Client: How does a small helical binder grip a surface that is part helix and part loop crowded with negative charge? My target is a DNA-binding protein from Actinomycetota.

The target sequence: MSTPEELEQRFTLLTAAARYDHLRLRDALAPPTDDPDDETEPDPDARPLSREEALELLALGEVIMRKASYGRQLTVRTARATGASWTQIGAALATSKQSAWETHSRWLGEQETATGTRRHSDGEGS

My 87-residue starting minibinder: SSSSSSEEDRKKVRLVKNFLKYLIRRLRRAKGPENDEVIKAVEEILKADDPGEMAFQLESLLEEFPEFFRRNPDIRYDIQLHIEYLQ

Consultant: The site mixes two chemistries. The target's helical part has nonpolar Leu25, Ala28 and Leu29 beside charged Asp21 and Arg24, while its loop carries Asp35, Asp38, Asp43 and Asp45. Burying such charges without partners is costly. Nothing here is measured in a lab: structures are predicted, and each effect is judged by how a model scores the interface. Your starting binder has no reliable placement on the target. Each variant is compared with the parent sequence, meaning the best so far.

Client: What about arginine in place of Tyr77, in the binder's fifth helix?

Consultant: Predicted affinity decreases. Positive charge might seem suited to an acidic site, but neither version docks reliably, so contacts offer no explanation.

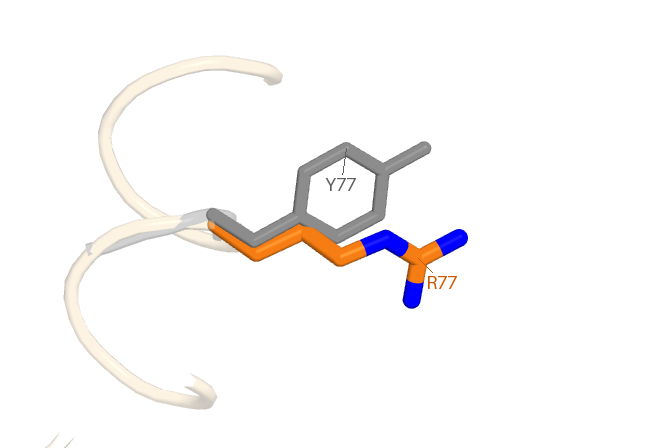
Arginine in place of Tyr77, with the old side chain gray and the new orange; target residues, blue in these close-ups, are too distant to appear. Here and below, any dashes link polar atoms that lie close in one sampled model; some don't hold up in repeat predictions, and the text doesn't count them.

Client: And lysine in place of Tyr77?

Consultant: It also ranks lower. The binder remains unplaced with this second basic side chain.

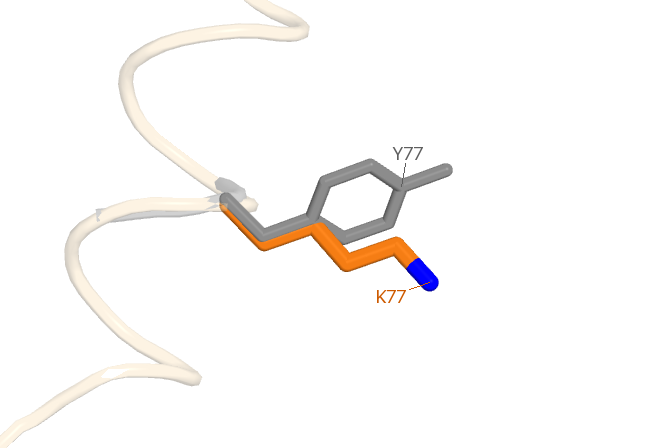
Lysine in place of Tyr77, with no target residue near enough to draw.

Client: Phenylalanine in place of Leu15, in the first helix?

Consultant: That is a predicted loss. The larger, aromatic side chain yields no dependable complex to interpret.

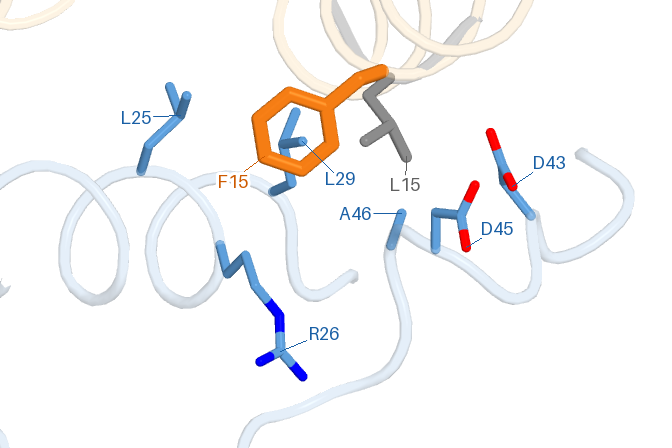
Phenylalanine in place of Leu15, with target Leu25, Leu29, Asp43 and Ala46.

Client: Tyrosine in place of Phe19, in that helix, plus lysine in place of Tyr77?

Consultant: The pair is inferior by the score, and docking stays uncertain. The lysine already ranks lower alone, so this says little about the tyrosine.

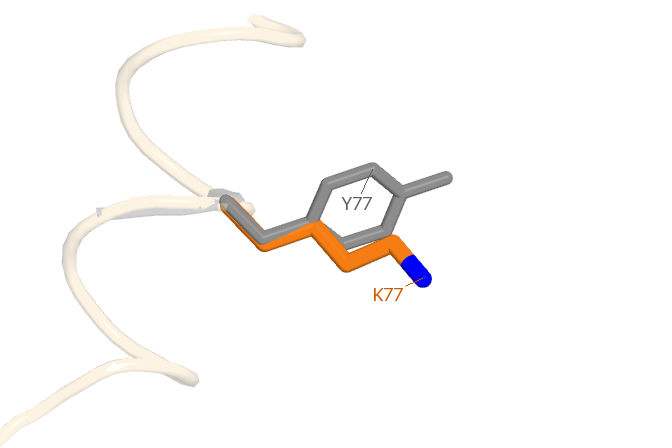
Lysine in place of Tyr77, with no target residue in range.

Client: Methionine in place of both Lys11, in the first helix, and Leu81, in the fifth?

Consultant: This is expected to reduce affinity. It removes a positive charge and a branched side chain, but without a trustworthy pose the cause is unclear.

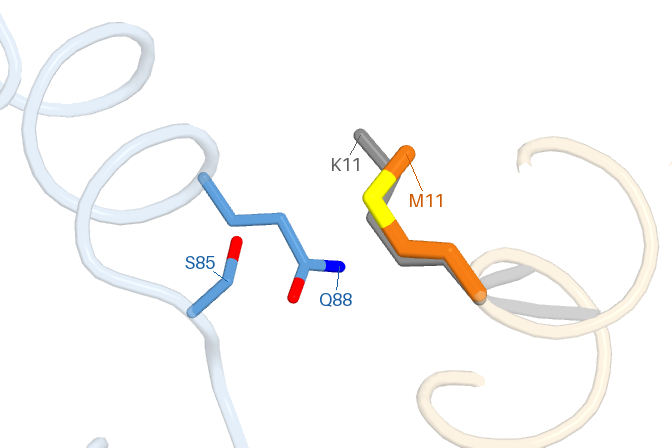
Methionine in place of Lys11, with target Ser85 and Gln88.

Client: Asparagine in place of Asp78, in the fifth helix?

Consultant: Predicted affinity increases greatly, and this becomes the parent sequence. The binder now has a defined pose, although its Asn78 only grazes target Ala28. Asparagine keeps aspartate's size without the charge, so the likely benefit is less repulsion from an acidic target, or a lower cost of shedding water.

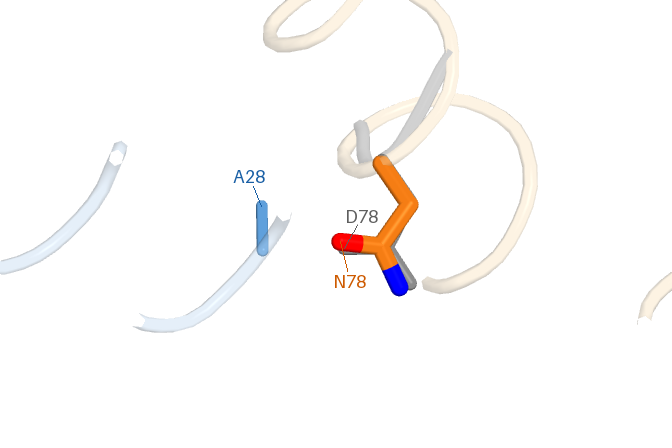
Asparagine in place of Asp78, with target Ala28.

Client: Tyrosine in place of Phe19 with lysine in place of Arg29, both in the first helix?

Consultant: The variant ranks far lower and loses the defined pose. Neither original residue touches the target consistently in the parent sequence, so the contacts leave this unexplained.

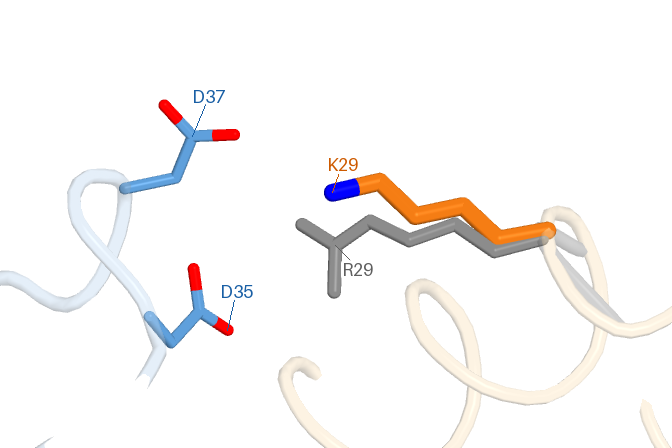
Lysine in place of Arg29, overlaid on the earlier pose, with target Asp35 and Asp37.

Client: Serine in place of Tyr77 and methionine in place of His82, both in the fifth helix?

Consultant: Predicted affinity is essentially unchanged, so the parent sequence stays. Like the tyrosine, the serine hydrogen-bonds to target Arg24. The histidine rests against target Ala28 and bonds to its backbone; methionine gives up that bond but reaches target Leu29 too. Binder Arg14 also takes over target Asp43 from binder Lys11. These exchanges may cancel out.

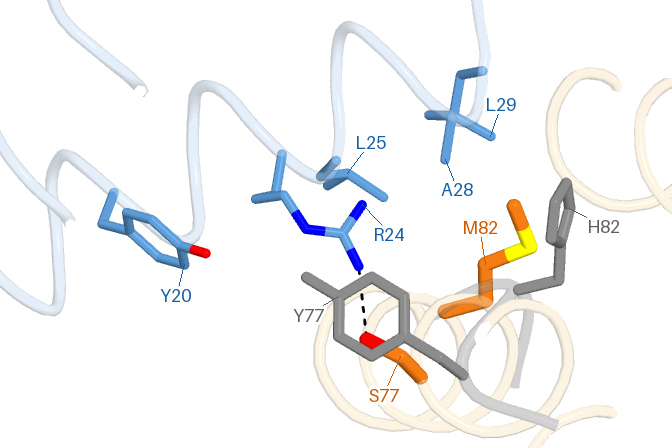
Methionine in place of His82 and serine in place of Tyr77, with target Tyr20, Arg24, Leu25, Ala28 and Leu29.

Client: Proline in place of Glu7, in the first helix?

Consultant: Predicted affinity decreases. Neither residue has a lasting target contact, but hydrogen bonds disappear from binder Asn18 to target Thr40 and from binder His82 to target Ala28. Proline restricts the backbone and may subtly reposition the helix.

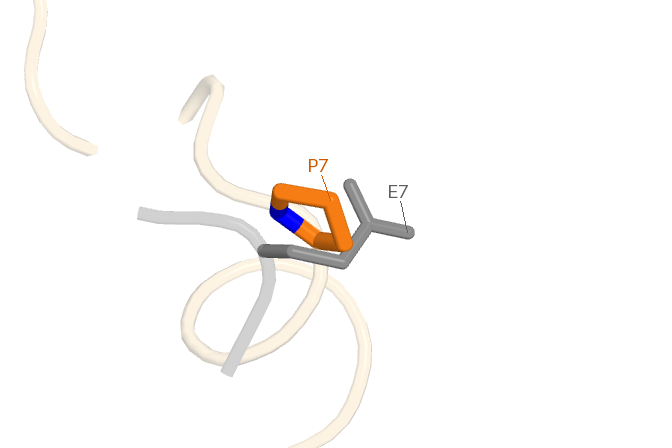
Proline in place of Glu7, with no target residue nearby.

Client: Alanine in place of Glu63, in the third helix, with serine in place of Tyr77?

Consultant: Together they rank lower. Binder position 63 makes no regular target contact either way, and the serine preserves the hydrogen bond to target Arg24. Salt bridges along the loop rearrange without clearly explaining the drop. Evidently, removing a negative charge does not guarantee a predicted gain.

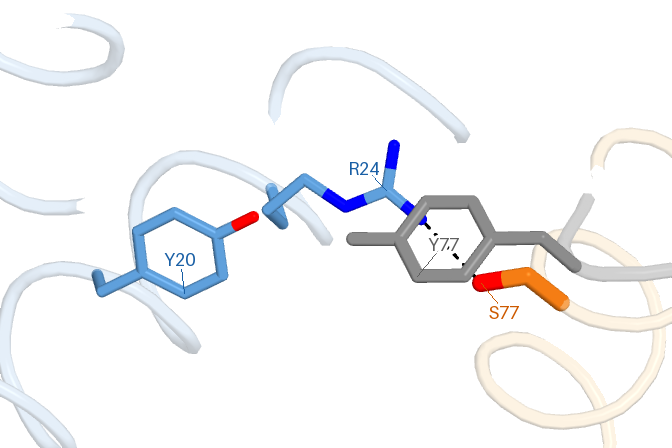
Serine in place of Tyr77, with target Tyr20 and Arg24.

Client: Arginine in place of Asn18, in the first helix, and glutamine in place of Glu84, in the fifth?

Consultant: That is a large predicted loss. The arginine trades asparagine's hydrogen bond to target Thr40 for salt bridges with target Asp38 and Glu41. Glutamine removes a like-charge encounter with target Asp21, but also the salt bridge to target Arg24, and binder Leu81 and His82 lose contacts with target Ala28. The new loop bridges apparently cannot offset a disturbed fit on the helix.

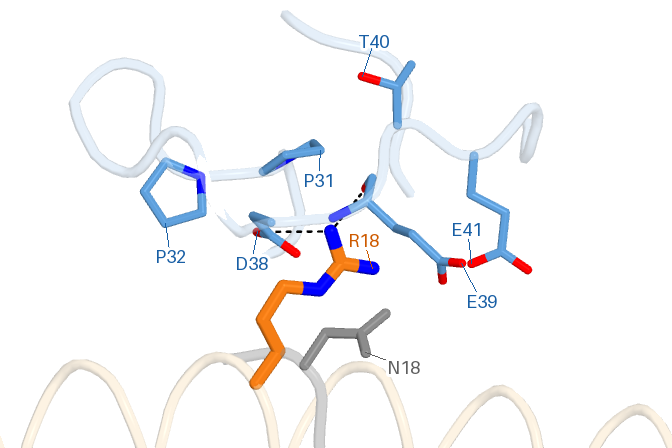
Arginine in place of Asn18, with target Asp38, Thr40 and Glu41.

Client: Isoleucine in place of Leu15 and glutamine in place of Arg25, both in the first helix?

Consultant: These are expected to reduce affinity sharply, and the pose becomes unreliable. In the parent sequence, the leucine lies against target Asp43 and Ala46, while the arginine pairs with target Asp35 and touches Asp37. Altered branching, lost charge or both could be responsible.

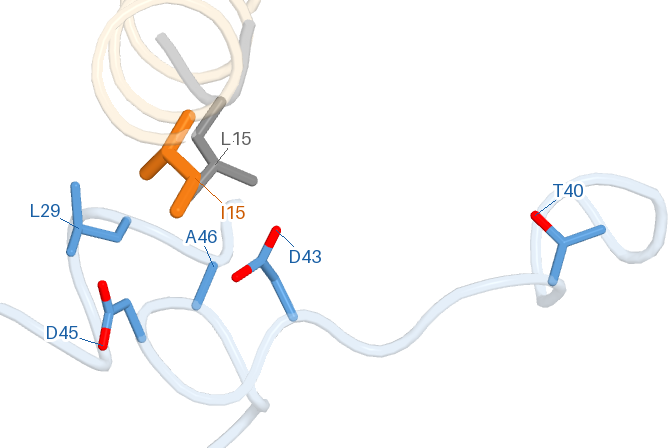
Isoleucine in place of Leu15, with target Leu29, Asp43 and Ala46.

Client: Lysine in place of Arg29 and aspartate in place of Glu84?

Consultant: This is far inferior by the score. The lysine gains salt bridges to target Asp35 and Asp37, but the shorter aspartate no longer reaches target Arg24. Both variants at binder position 84 lose that bridge, suggesting it supports this pose, though neither isolates it.

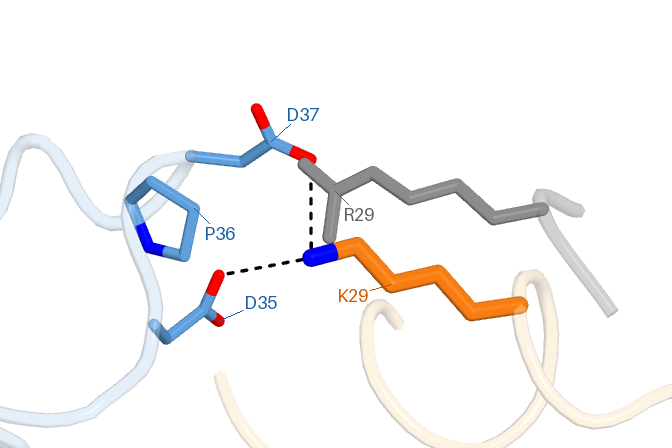
Lysine in place of Arg29, with target Asp35, Pro36 and Asp37.

Client: Glutamine in place of both Lys11 and Asn18?

Consultant: Predicted affinity decreases steeply, leaving no credible pose. In the parent sequence, the lysine bridges target Asp43 and Asp45, and the asparagine hydrogen-bonds to target Thr40. Glutamine lacks the charge of the first and is longer than the second, so both holds may suffer.

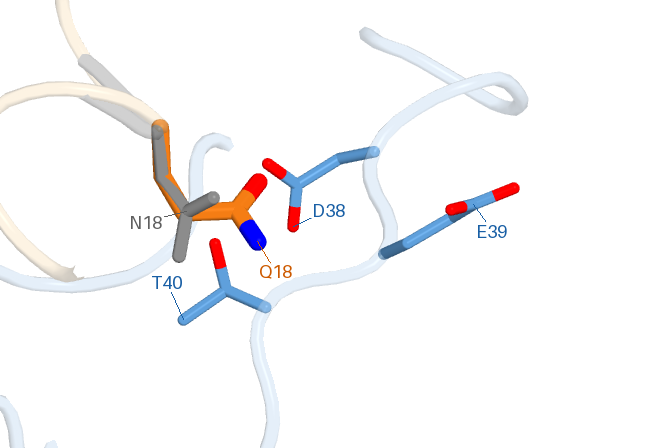
Glutamine in place of Asn18, overlaid on the earlier pose, with target Asp38, Glu39 and Thr40.

Client: Glutamine in place of Lys11 with isoleucine in place of Asn18?

Consultant: Again the predicted loss is large and the docking uncertain. Isoleucine's side chain cannot hydrogen-bond to target Thr40. The shared loss of binder Lys11 is a suspect, but Asn18 changes in both variants too.

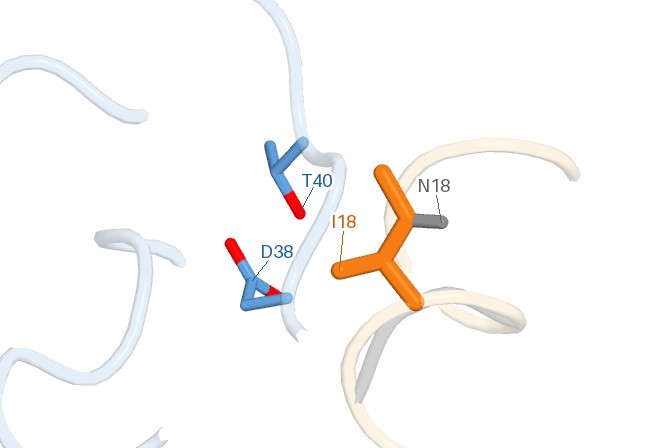
Isoleucine in place of Asn18, overlaid on the earlier pose, with target Asp38 and Thr40.

Client: Lysine in place of Arg29 and methionine in place of His82?

Consultant: This is expected to enhance affinity and becomes the parent sequence. The pose shifts, and the lysine forms a salt bridge with target Asp35 that the arginine lacks. Methionine gives up histidine's backbone bond but spreads across target Leu25, Ala28 and Leu29, a nonpolar patch suited to its flexible chain. Binder Arg14 now bridges target Asp43 and Asp45. Neither change brings a predicted gain with its earlier partners, so the benefit may depend on the combination.

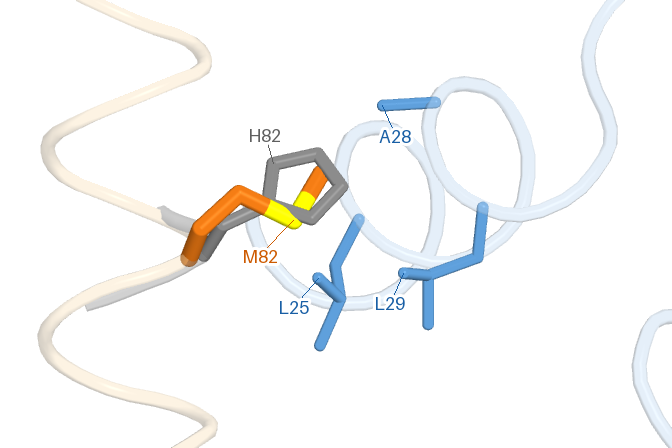
Methionine in place of His82, with target Leu25, Ala28 and Leu29.

Client: Tyrosine in place of Phe19 and serine in place of Ala30, both in the first helix?

Consultant: The variant ranks higher, and both changes carry forward. Either ring sits against target Ala28, neither residue at binder position 30 engages the target steadily, and binder Met82 loses target Leu25, so the contacts do not explain the improvement. Binder Tyr19 with Lys29 ranks far lower in the earlier background, which suggests that context matters.

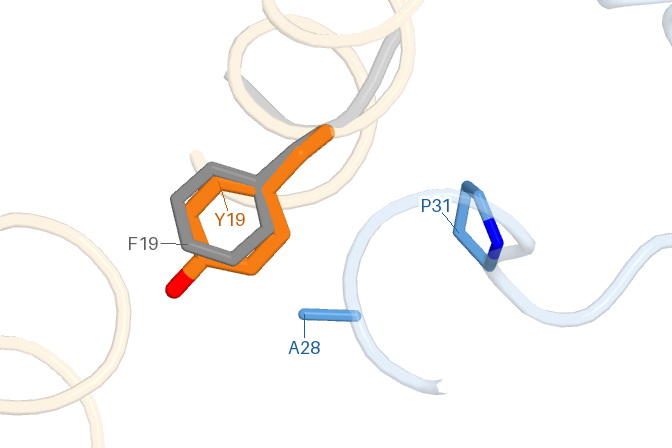
Tyrosine in place of Phe19, with target Ala28 and Pro31.

Client: Lysine in place of Arg14, in the first helix, and isoleucine in place of Leu81?

Consultant: Predicted affinity decreases greatly. The lysine keeps the charge but loses arginine's bridges to target Asp43 and Asp45, which pass to binder Lys11. Isoleucine keeps target Arg24 and Leu25 but swaps Asp21 for Ala28. Binder Leu15, Asn18 and Tyr19 also lose contacts. Arginine's broad charged tip, leucine's shape or both may matter to the fit.

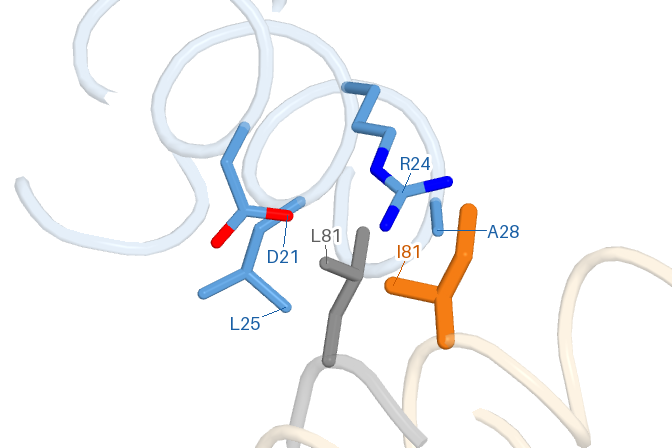
Isoleucine in place of Leu81, with target Asp21, Arg24, Leu25 and Ala28.

Client: Threonine in place of Arg25 and glutamine in place of Lys29?

Consultant: That is inferior by the score. The arginine's bridge to target Asp38 and the lysine's to target Asp35 vanish, and neither neutral replacement finds a steady partner. Binder Lys11 also displaces Arg14 at target Asp43 and Asp45. Weaker attraction to the acidic loop is the likely cause.

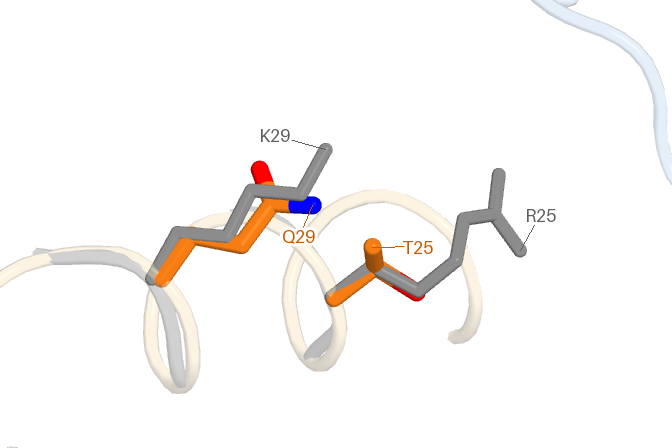
Threonine in place of Arg25 and glutamine in place of Lys29, with no target residue within drawing distance.

Client: Which design comes out best overall?

Consultant: The one with tyrosine in place of Phe19, lysine in place of Arg29, serine in place of Ala30, asparagine in place of Asp78 and methionine in place of His82. It ranks far above the start, with a confidently predicted interface.

Its sequence: SSSSSSEEDRKKVRLVKNYLKYLIRRLRKSKGPENDEVIKAVEEILKADDPGEMAFQLESLLEEFPEFFRRNPDIRYNIQLMIEYLQ

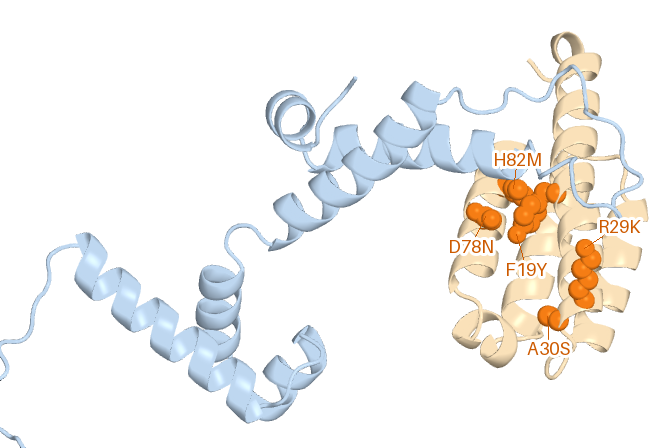
The final complex, with the target pale blue, the binder pale orange and side chains that differ from the start as orange spheres.

Client: So what does this target want from a binder?

Consultant: The predictions favor positive charges along the first helix, facing the acidic loop. Binder Arg14 pairs with target Asp43 and Asp45, Arg25 with target Asp38, and Lys29 with target Asp35. Binder Lys11 lies against target Asp45, and the short, polar Asn18 hydrogen-bonds to target Asp43.

They also favor nonpolar and aromatic side chains over the target's helical patch and neighboring prolines. Binder Leu15, Tyr19, Leu81, Met82 and Tyr85 together cover target Leu25, Ala28 and Leu29. Binder Tyr22 rests on target Pro31 and Pro32, while binder Tyr77 touches target Arg24 and hydrogen-bonds to Asp21. The clearest single preference is neutral asparagine over aspartate at binder position 78.

In the binder, the predictions argue against proline at 7 and, at least in the starting background, basic residues at 77 or phenylalanine at 15. Paired changes give more tentative warnings against neutralizing 11, 25 or 29, replacing Asn18 or Glu84, and treating lysine at 14 or isoleucine at 15 or 81 as harmless swaps.